Client: What surface does this minibinder cover on its target, a Toprim domain-containing protein from Alphaproteobacteria?

Target: MPIRVIEMASPFEEHQTRYPLLGRGVGPNWVVMAIVSNCPTSDLRALVARLGGKWSGWTAMCLCPSHADRTPSLSIRQGDRGILVTCHAGCDATDVLRDLRRIANLPRITPAEVSGQQAMQPSAYLAIWRAAGQIEGTLAEHYVRRVRNIWAPLDDLRFHPRCPQGQGSLVSFKPALLVAMRKDGAIKAIQRIFLDPSTATYTDKLVLGQAIGAAWTNGFPAKAIGICEGFETAAAYTSLTGIQAWATMGAKRFHQVNIPASVETVILLADNDAEGRRARDRAAESYRRPGLAIETEWPPGRMNDWAQLLKR

Starting binder: MTEKEQKGYAEIMTMLFELSQAGASEEEKRAELLKFMAEKGLNFDPDQVMEDAEKFMEDFANNEQ

Backbone model:
């Protein structure tokens, strides 16, 4: 379902352009626009509930207040400077925002509340992330869908065609799938999955930024979440089960995720090997708290991880 | 800063990084910066941007590995 965005992306960016309600005569070049997606505020969640909306990742589909609507046609997400809306029936975003404010007294959202980012001093991981675009139609989409056979809807993924790797005079610039790692809703690191242009298989995976306590969450935290080491394992588990799974991008961080109080169940999805079993044991101890159920699931048979179930 | 300016700034950081890695002189990088800003309708202070790009590259180096 295409999303109307306010601005078009350059090669380094996926900025808002055309998702004024997804699907309205949109071609490949207007599919998903570069909109910085942030964790929804409590006020936005309340507004979405009042509109009868349902969340999928960071986007809610709601009844539109600006036209007669019997099925959800309004997408809403949290932007850096306020909420971003698209009516897929073609209503003007200004009219939609006015009506939303009238209905729910939408609070003003300051740039600091929305982004949590440095104004003009981007950390390297954040600048790389901001310059990247959507994965649709790129080598990264081919990797996720065709190479890894993962067809679940996925959030917090971008493609950078010239992503830096290396140090000193040996820095190279290669295509990469970027996977955002969040802590308390803010992007704190990215995993760069470098891709071979000819095969669309990965050649290297490297984390940039402050990854301790952070994870790829694939949307707003659900009440039940899985925790995996690898992005592909987490995405595969979600594709197989429908359960949101988080990825820490390494065994050392497996027990270190900052799990919000809203999460009621954690399913430990460690790799099925000696190191994974130790990581699972450490996590079960580390995550113990009142009100949190901790479960463990192992992949079937002698498979090392859940991603192997999607191999063709 | 607008969303357009945030994106443009981020694109500039990576563009200047790539130019530096290719051996571009400071004059060449500045010329490309001014061209990019004119094409995108951006109005950053070029001296500040060049200084920020050096900080970006240093931050990358310190966090790469």
């Amino acid at each position: 379902m295409p999303i109307r965005v306010i601005e078009m992306a350059s090669p380094f960016e996926e900025h808002q352009t055309r998702y004024p309600l997804l699907g309205r005569g949109v071609g490949p070049n207007w599919v998903v626009m570069a909109i910085v997606s942030n964790c929804p505020t409590s006020d936005l969640r309340a507004l979405v509930a009042r509109l009868g909306g349902k969340w999928s990742g960071w986007t809610a589909m709601c009844l539109c207040p600006s036209h007669a609507d019997r099925t959800p046609s309004l997408s809403i997400r949290q932007g850096d400077r306020g909420i971003l809306v698209t009516c897929h029936a073609g209503c003007d975003a200004t009219d939609v925002l006015r009506d939303l404010r009238r209905i729910a007294n939408l609070p003003r959202i300051t740039p600091a509340e929305v982004s949590g980012q440095q104004a003009m001093q981007p950390s390297a991981y954040l600048a790389i992330w901001r310059a990247a675009g959507q994965i649709e139609g790129t080598l990264a989409e081919h990797y996720v869908r065709r190479v890894r056979n993962i067809w679940a809807p996925l959030d917090d993924l971008r493609f950078h065609p010239r992503c830096p790797q290396g140090q000193g005079s040996l820095v190279s610039f290669k295509p990469a799938l970027l996977v955002a790692m969040r802590k308390d809703g803010a992007i704190k690191a990215i995993q760069r999955i470098f891709l071979d242009p000819s095969t669309a298989t990965y050649t290297d995976k490297l984390v940039l930024g402050q990854a301790i306590g952070a994870a790829w969450t694939n949307g707003f935290p659900a009440k039940a979440i899985g925790i995996c080491e690898g992005f592909e394992t987490a995405a595969a588990y979600t594709s197989l089960t429908g359960i949101q799974a988080w990825a820490t991008m390494g065994a050392k961080r497996f027990h270190q995720v900052n799990i919000p109080a809203s999460v009621e169940t954690v399913i430990l999805l460690a790799d099925n090997d000696a190191e994974g079993r130790r990581a699972r044991d450490r996590a079960a101890e580390s995550y113990r708290r009142p009100g949190l159920a901790i479960e463990t699931e192992w992949p079937p048979g002698r498979m090392n991880d859940w991603a192997q179930l999607l191999k063709r | 800063m607008t969303e357009k300016e945030q994106k443009g700034y981020a694109e500039i950081m990576t563009m200047l990084f790539e130019l530096s890695q290719a051996g571009a002189s400071e004059e060449e990088k500045r010329a490309e910066l001014l061209k990019f800003m004119a094409e995108k309708g951006l109005n950053f202070d070029p001296d500040q941007v060049m200084e920020d790009a050096e900080k970006f590259m240093e931050d990358f180096a310190n966090n790469e590995q």

Consultant: Its first and third helices cover a largely nonpolar patch, including target A124, A127, I128, P164 and F173, with arginines at the edges. All structures and binding effects here are computed, not measured.

Client: What does Y9F+T14V+F17H do in the first helix?

Consultant: It is predicted to destabilize the complex severely. Originally, binder Y9 touches target M120, T14 grazes the surface, and F17 rests against target P164, V171 and F173. The mutant has no reliable pose, and no single mutation can be blamed.

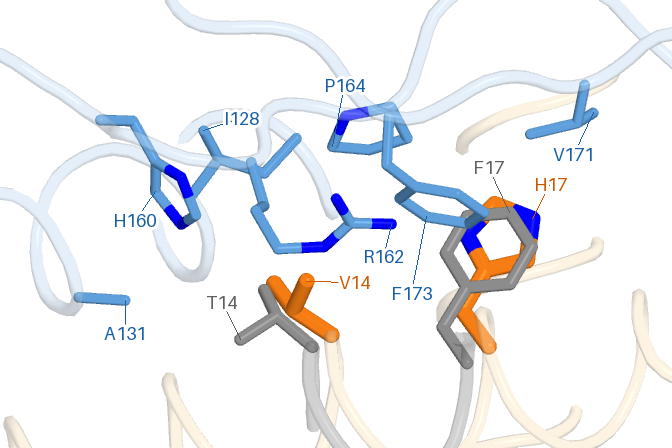
F17H and T14V near target H160, P164 and F173, with old side chains gray, new ones orange and target residues blue. In every panel, a dashed line is a polar contact in that particular model; a bond that most other predictions lack is treated as absent in the text.

Client: And Q6E, in the same helix?

Consultant: Predicted affinity rises. The glutamine hardly reaches target R130, whereas glutamate forms a salt bridge with it, apparently outweighing repulsion from nearby target D80. This becomes the best design so far.

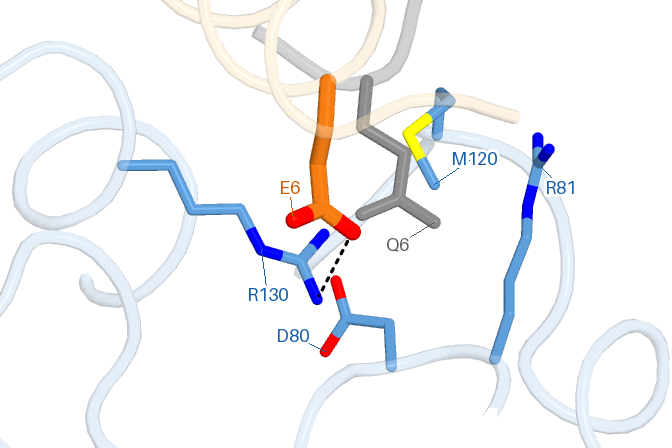
Q6E near target D80 and R130.

Client: What about adding T14M+F17L+Q65N?

Consultant: Predicted affinity is essentially unchanged, so none is kept. Binder M14 reaches beyond target H160 to I128 and P164, while L17 loses target V171 and the terminal residue stays peripheral. Gains and losses may cancel.

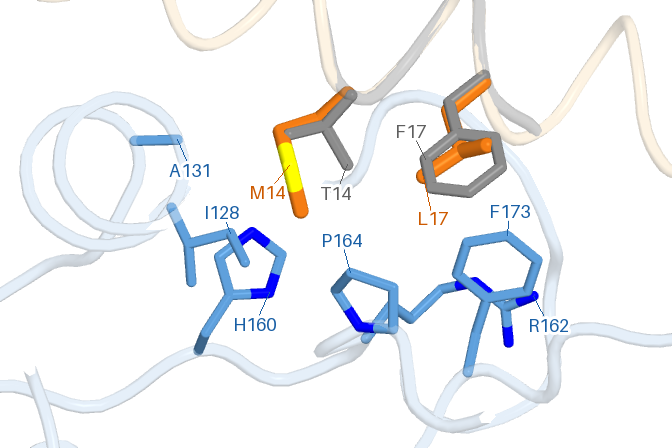
T14M and F17L near target I128, H160, P164 and F173, poses superimposed.

Client: How does Y9I fare?

Consultant: It scores far below the best design so far. Isoleucine still touches target M120, but binder E6 loses its salt bridge to target R130. A side chain branching so near the backbone may suit this helical position poorly.

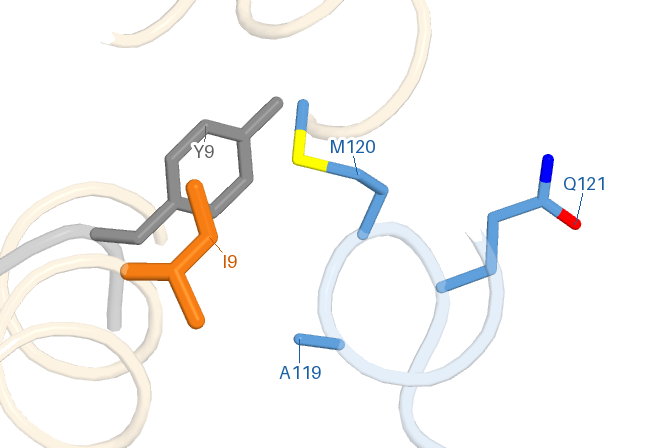
Y9I beside target A119, M120 and Q121.

Client: And F60T, in the third helix?

Consultant: Predicted affinity falls sharply. The phenylalanine spans target A124, I128, P164, Q165 and L208. Small, polar threonine probably cannot fill that space, and the mutant cannot be placed with confidence.

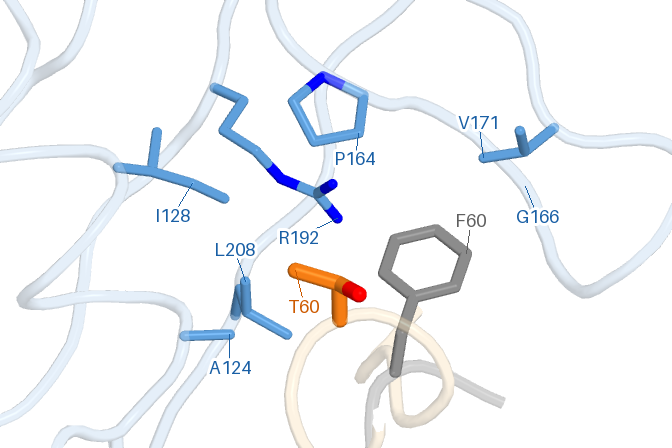
F60T among target A124, I128, P164 and L208.

Client: What happens with E6D+E18M+N63H?

Consultant: The combination is predicted to weaken binding greatly. The shorter D6 loses the salt bridge to target R130, and uncharged M18 touches target R162 without the former charge pairing. Binder position 63 stays marginal. The lost bridges are plausible causes, though neither is isolated.

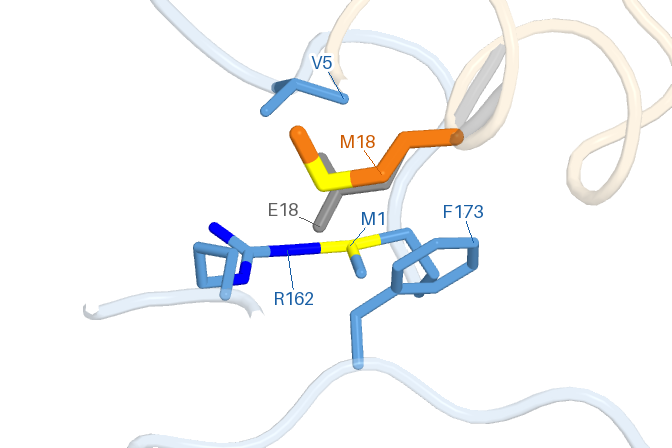
E18M near target R162 and F173, poses superimposed.

Client: And T14M+D52Y+F60Y?

Consultant: This mutant scores above the best design so far, and all three mutations carry forward. Binder M14 adds packing against target I128 and P164, while Y60, with its new hydroxyl, hydrogen-bonds to the backbone of target Q165 and G166. Y52 gives up aspartate's hydrogen bond to target Q121. The credit cannot be divided among them.

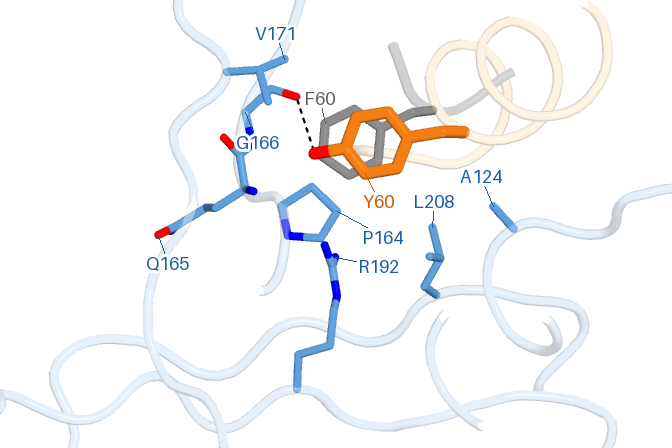
F60Y beside target P164, Q165 and G166.

Client: What about N63V, at the end of the third helix?

Consultant: Predicted affinity falls. Valine meets target L208, which asparagine only skims, but the binder shifts, and its Y60 and E64 lose hydrogen bonds to target Q165 and G166, respectively. That may outweigh the contacts gained.

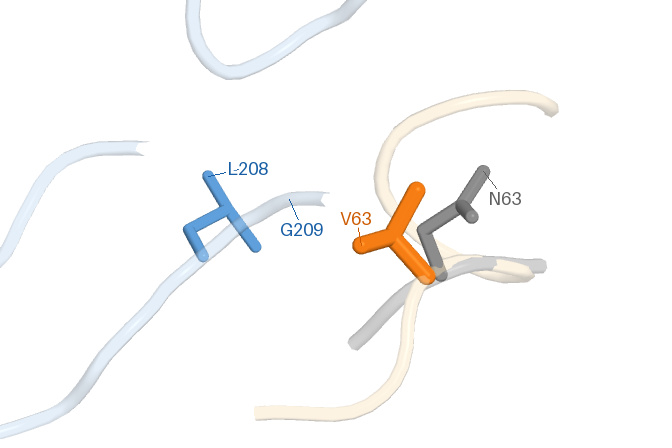
N63V near target L208 and G209, poses superimposed.

Client: And F17L on its own?

Consultant: It is predicted to destabilize the complex markedly. Leucine keeps target P164 and F173 but loses V171, suggesting that this patch needs the broad aromatic ring. In the earlier combination, the accompanying mutations may have masked that cost.

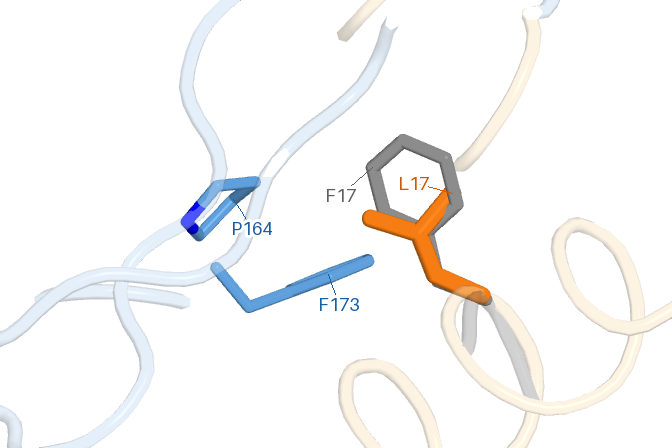
F17L against target P164 and F173, poses superimposed.

Client: What does the charge reversal E3K do?

Consultant: It scores level with the best design so far and is not kept. Near the start of the first helix, glutamate scarcely meets the target and lysine makes no lasting contact, so charge seems unimportant here.

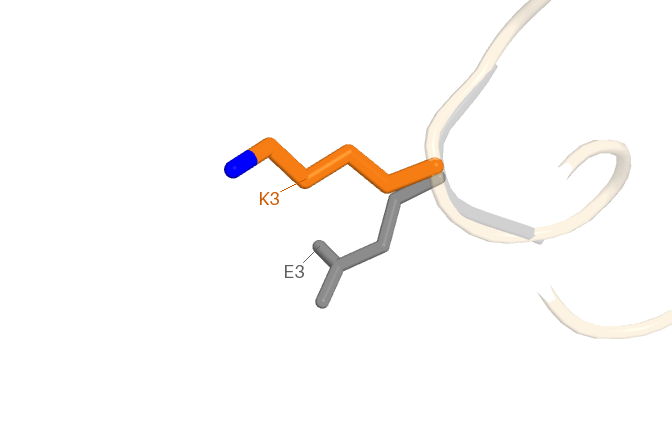
E3K with poses superimposed and no target residue close enough to draw.

Client: How about F56N, in the third helix?

Consultant: Predicted affinity drops steeply. Phenylalanine covers target A124 and A127, whose small side chains leave room for a ring. Asparagine holds neither, probably leaving this nonpolar surface uncovered, and binder M14, Y60 and E64 each lose a contact as the pose moves.

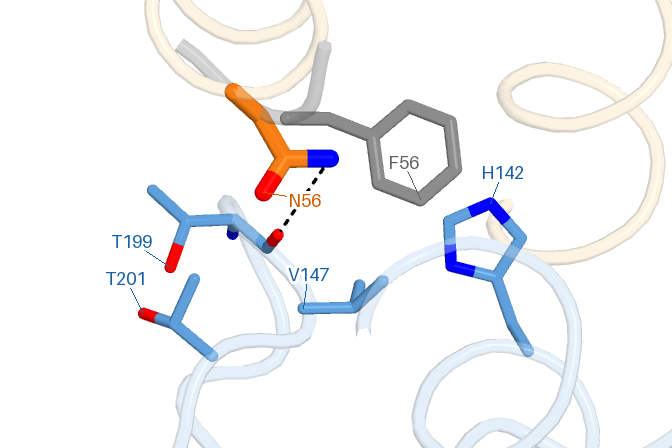
F56N with target H142, V147, T199 and T201, poses superimposed.

Client: And M1Y+A10I+M13I?

Consultant: Together they are predicted to weaken binding substantially. Binder Y1 gains target M120, I10 adds target P122, and position 13 still has no stable contact. However, the E6 salt bridge to target R130 disappears. Extra bulk at position 10 may displace the helix, but that mutation is not isolated.

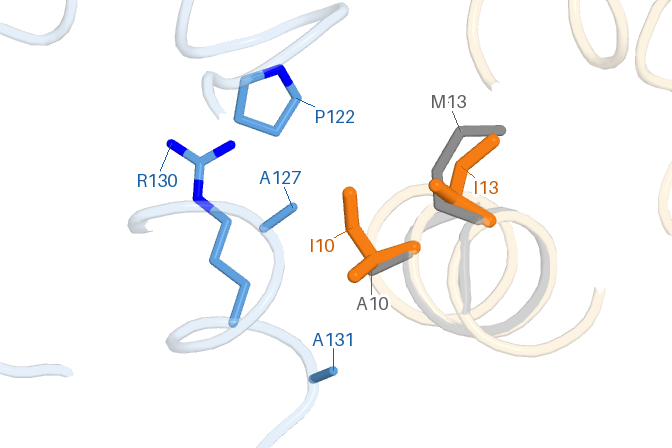
A10I and M13I with target P122, A127, R130 and A131, poses superimposed.

Client: What does Y9L do?

Consultant: It is predicted to strengthen binding and is kept. In this background tyrosine only brushes target P122, whereas leucine settles against the nonpolar target residues P111 and V114 as the binder shifts. Leucine suits helices better than isoleucine, which may explain the contrast with Y9I, although the backgrounds differ.

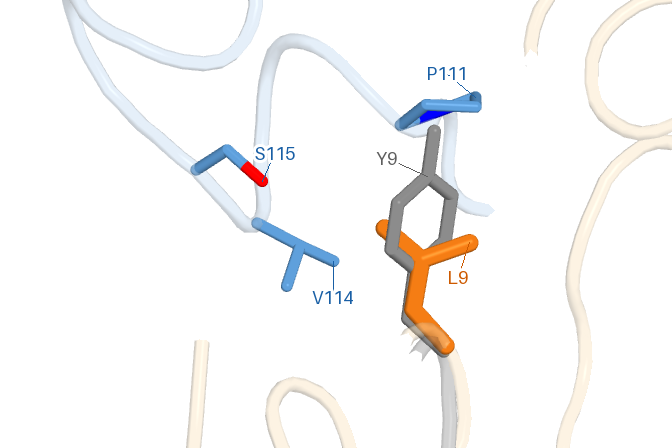
Y9L near target P111, V114 and S115, poses superimposed.

Client: And F17R+Y52F+D59E?

Consultant: This mutant scores far below the best design so far, with no trustworthy pose. Beforehand, binder Y52 lies against target P111, A119 and P122, and D59 hydrogen-bonds to the backbone of target A124. Putting a charge into the nonpolar site of binder F17 is a likely problem, but the other mutations could contribute.

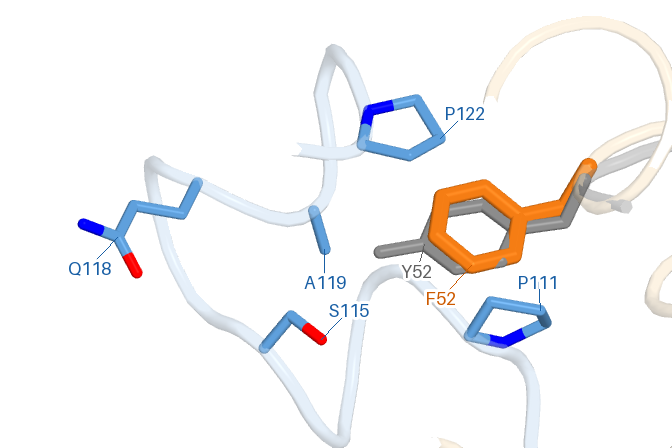
Y52F laid onto the earlier pose, near target P111, A119 and P122.

Client: What about Q48E, in the third helix?

Consultant: Predicted affinity holds about steady. Glutamate retains the contact with target T110 and adds P111, but neither offers a charge partner. The mutation is left out.

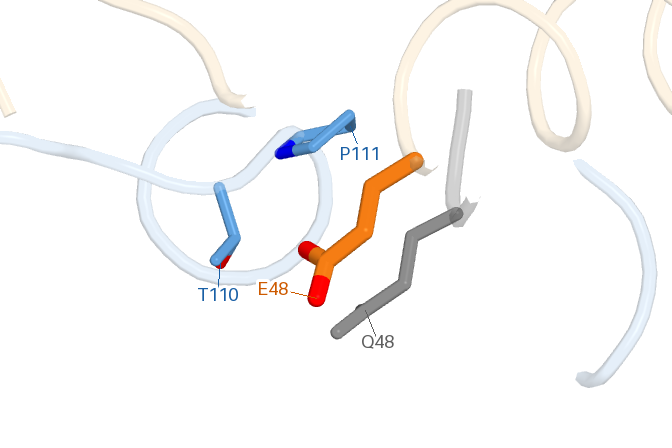
Q48E beside target T110 and P111.

Client: Which design is best overall?

Consultant: The one carrying Q6E+Y9L+T14M+D52Y+F60Y, whose predicted affinity is far above the starting binder's.

Final binder: MTEKEEKGLAEIMMMLFELSQAGASEEEKRAELLKFMAEKGLNFDPDQVMEYAEKFMEDYANNEQ

Its confidently modelled interface also includes binder loop residues N43 to D45, hydrogen-bonded along target P107 to I109.

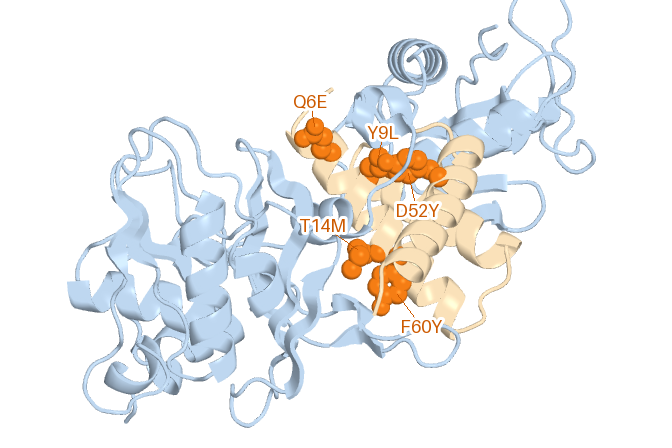
The final complex, with target pale blue, binder pale orange and side chains that differ from the start as orange spheres.

Client: So what does this target want from a binder?

Consultant: The predictions favor aromatic rings at binder positions 17, 56 and 60 over the nonpolar patch, leucine at 9 against target P111 and V114, and glutamate at 6 paired with target R130. With support only from combined mutations, they also favor methionine at 14, tyrosine's hydroxyl at 60, a small residue at 10, and glutamate at 18 facing target R162. They disfavor replacing those rings with smaller or charged side chains, and gaining a little packing at the expense of salt bridges or hydrogen bonds to the target's backbone.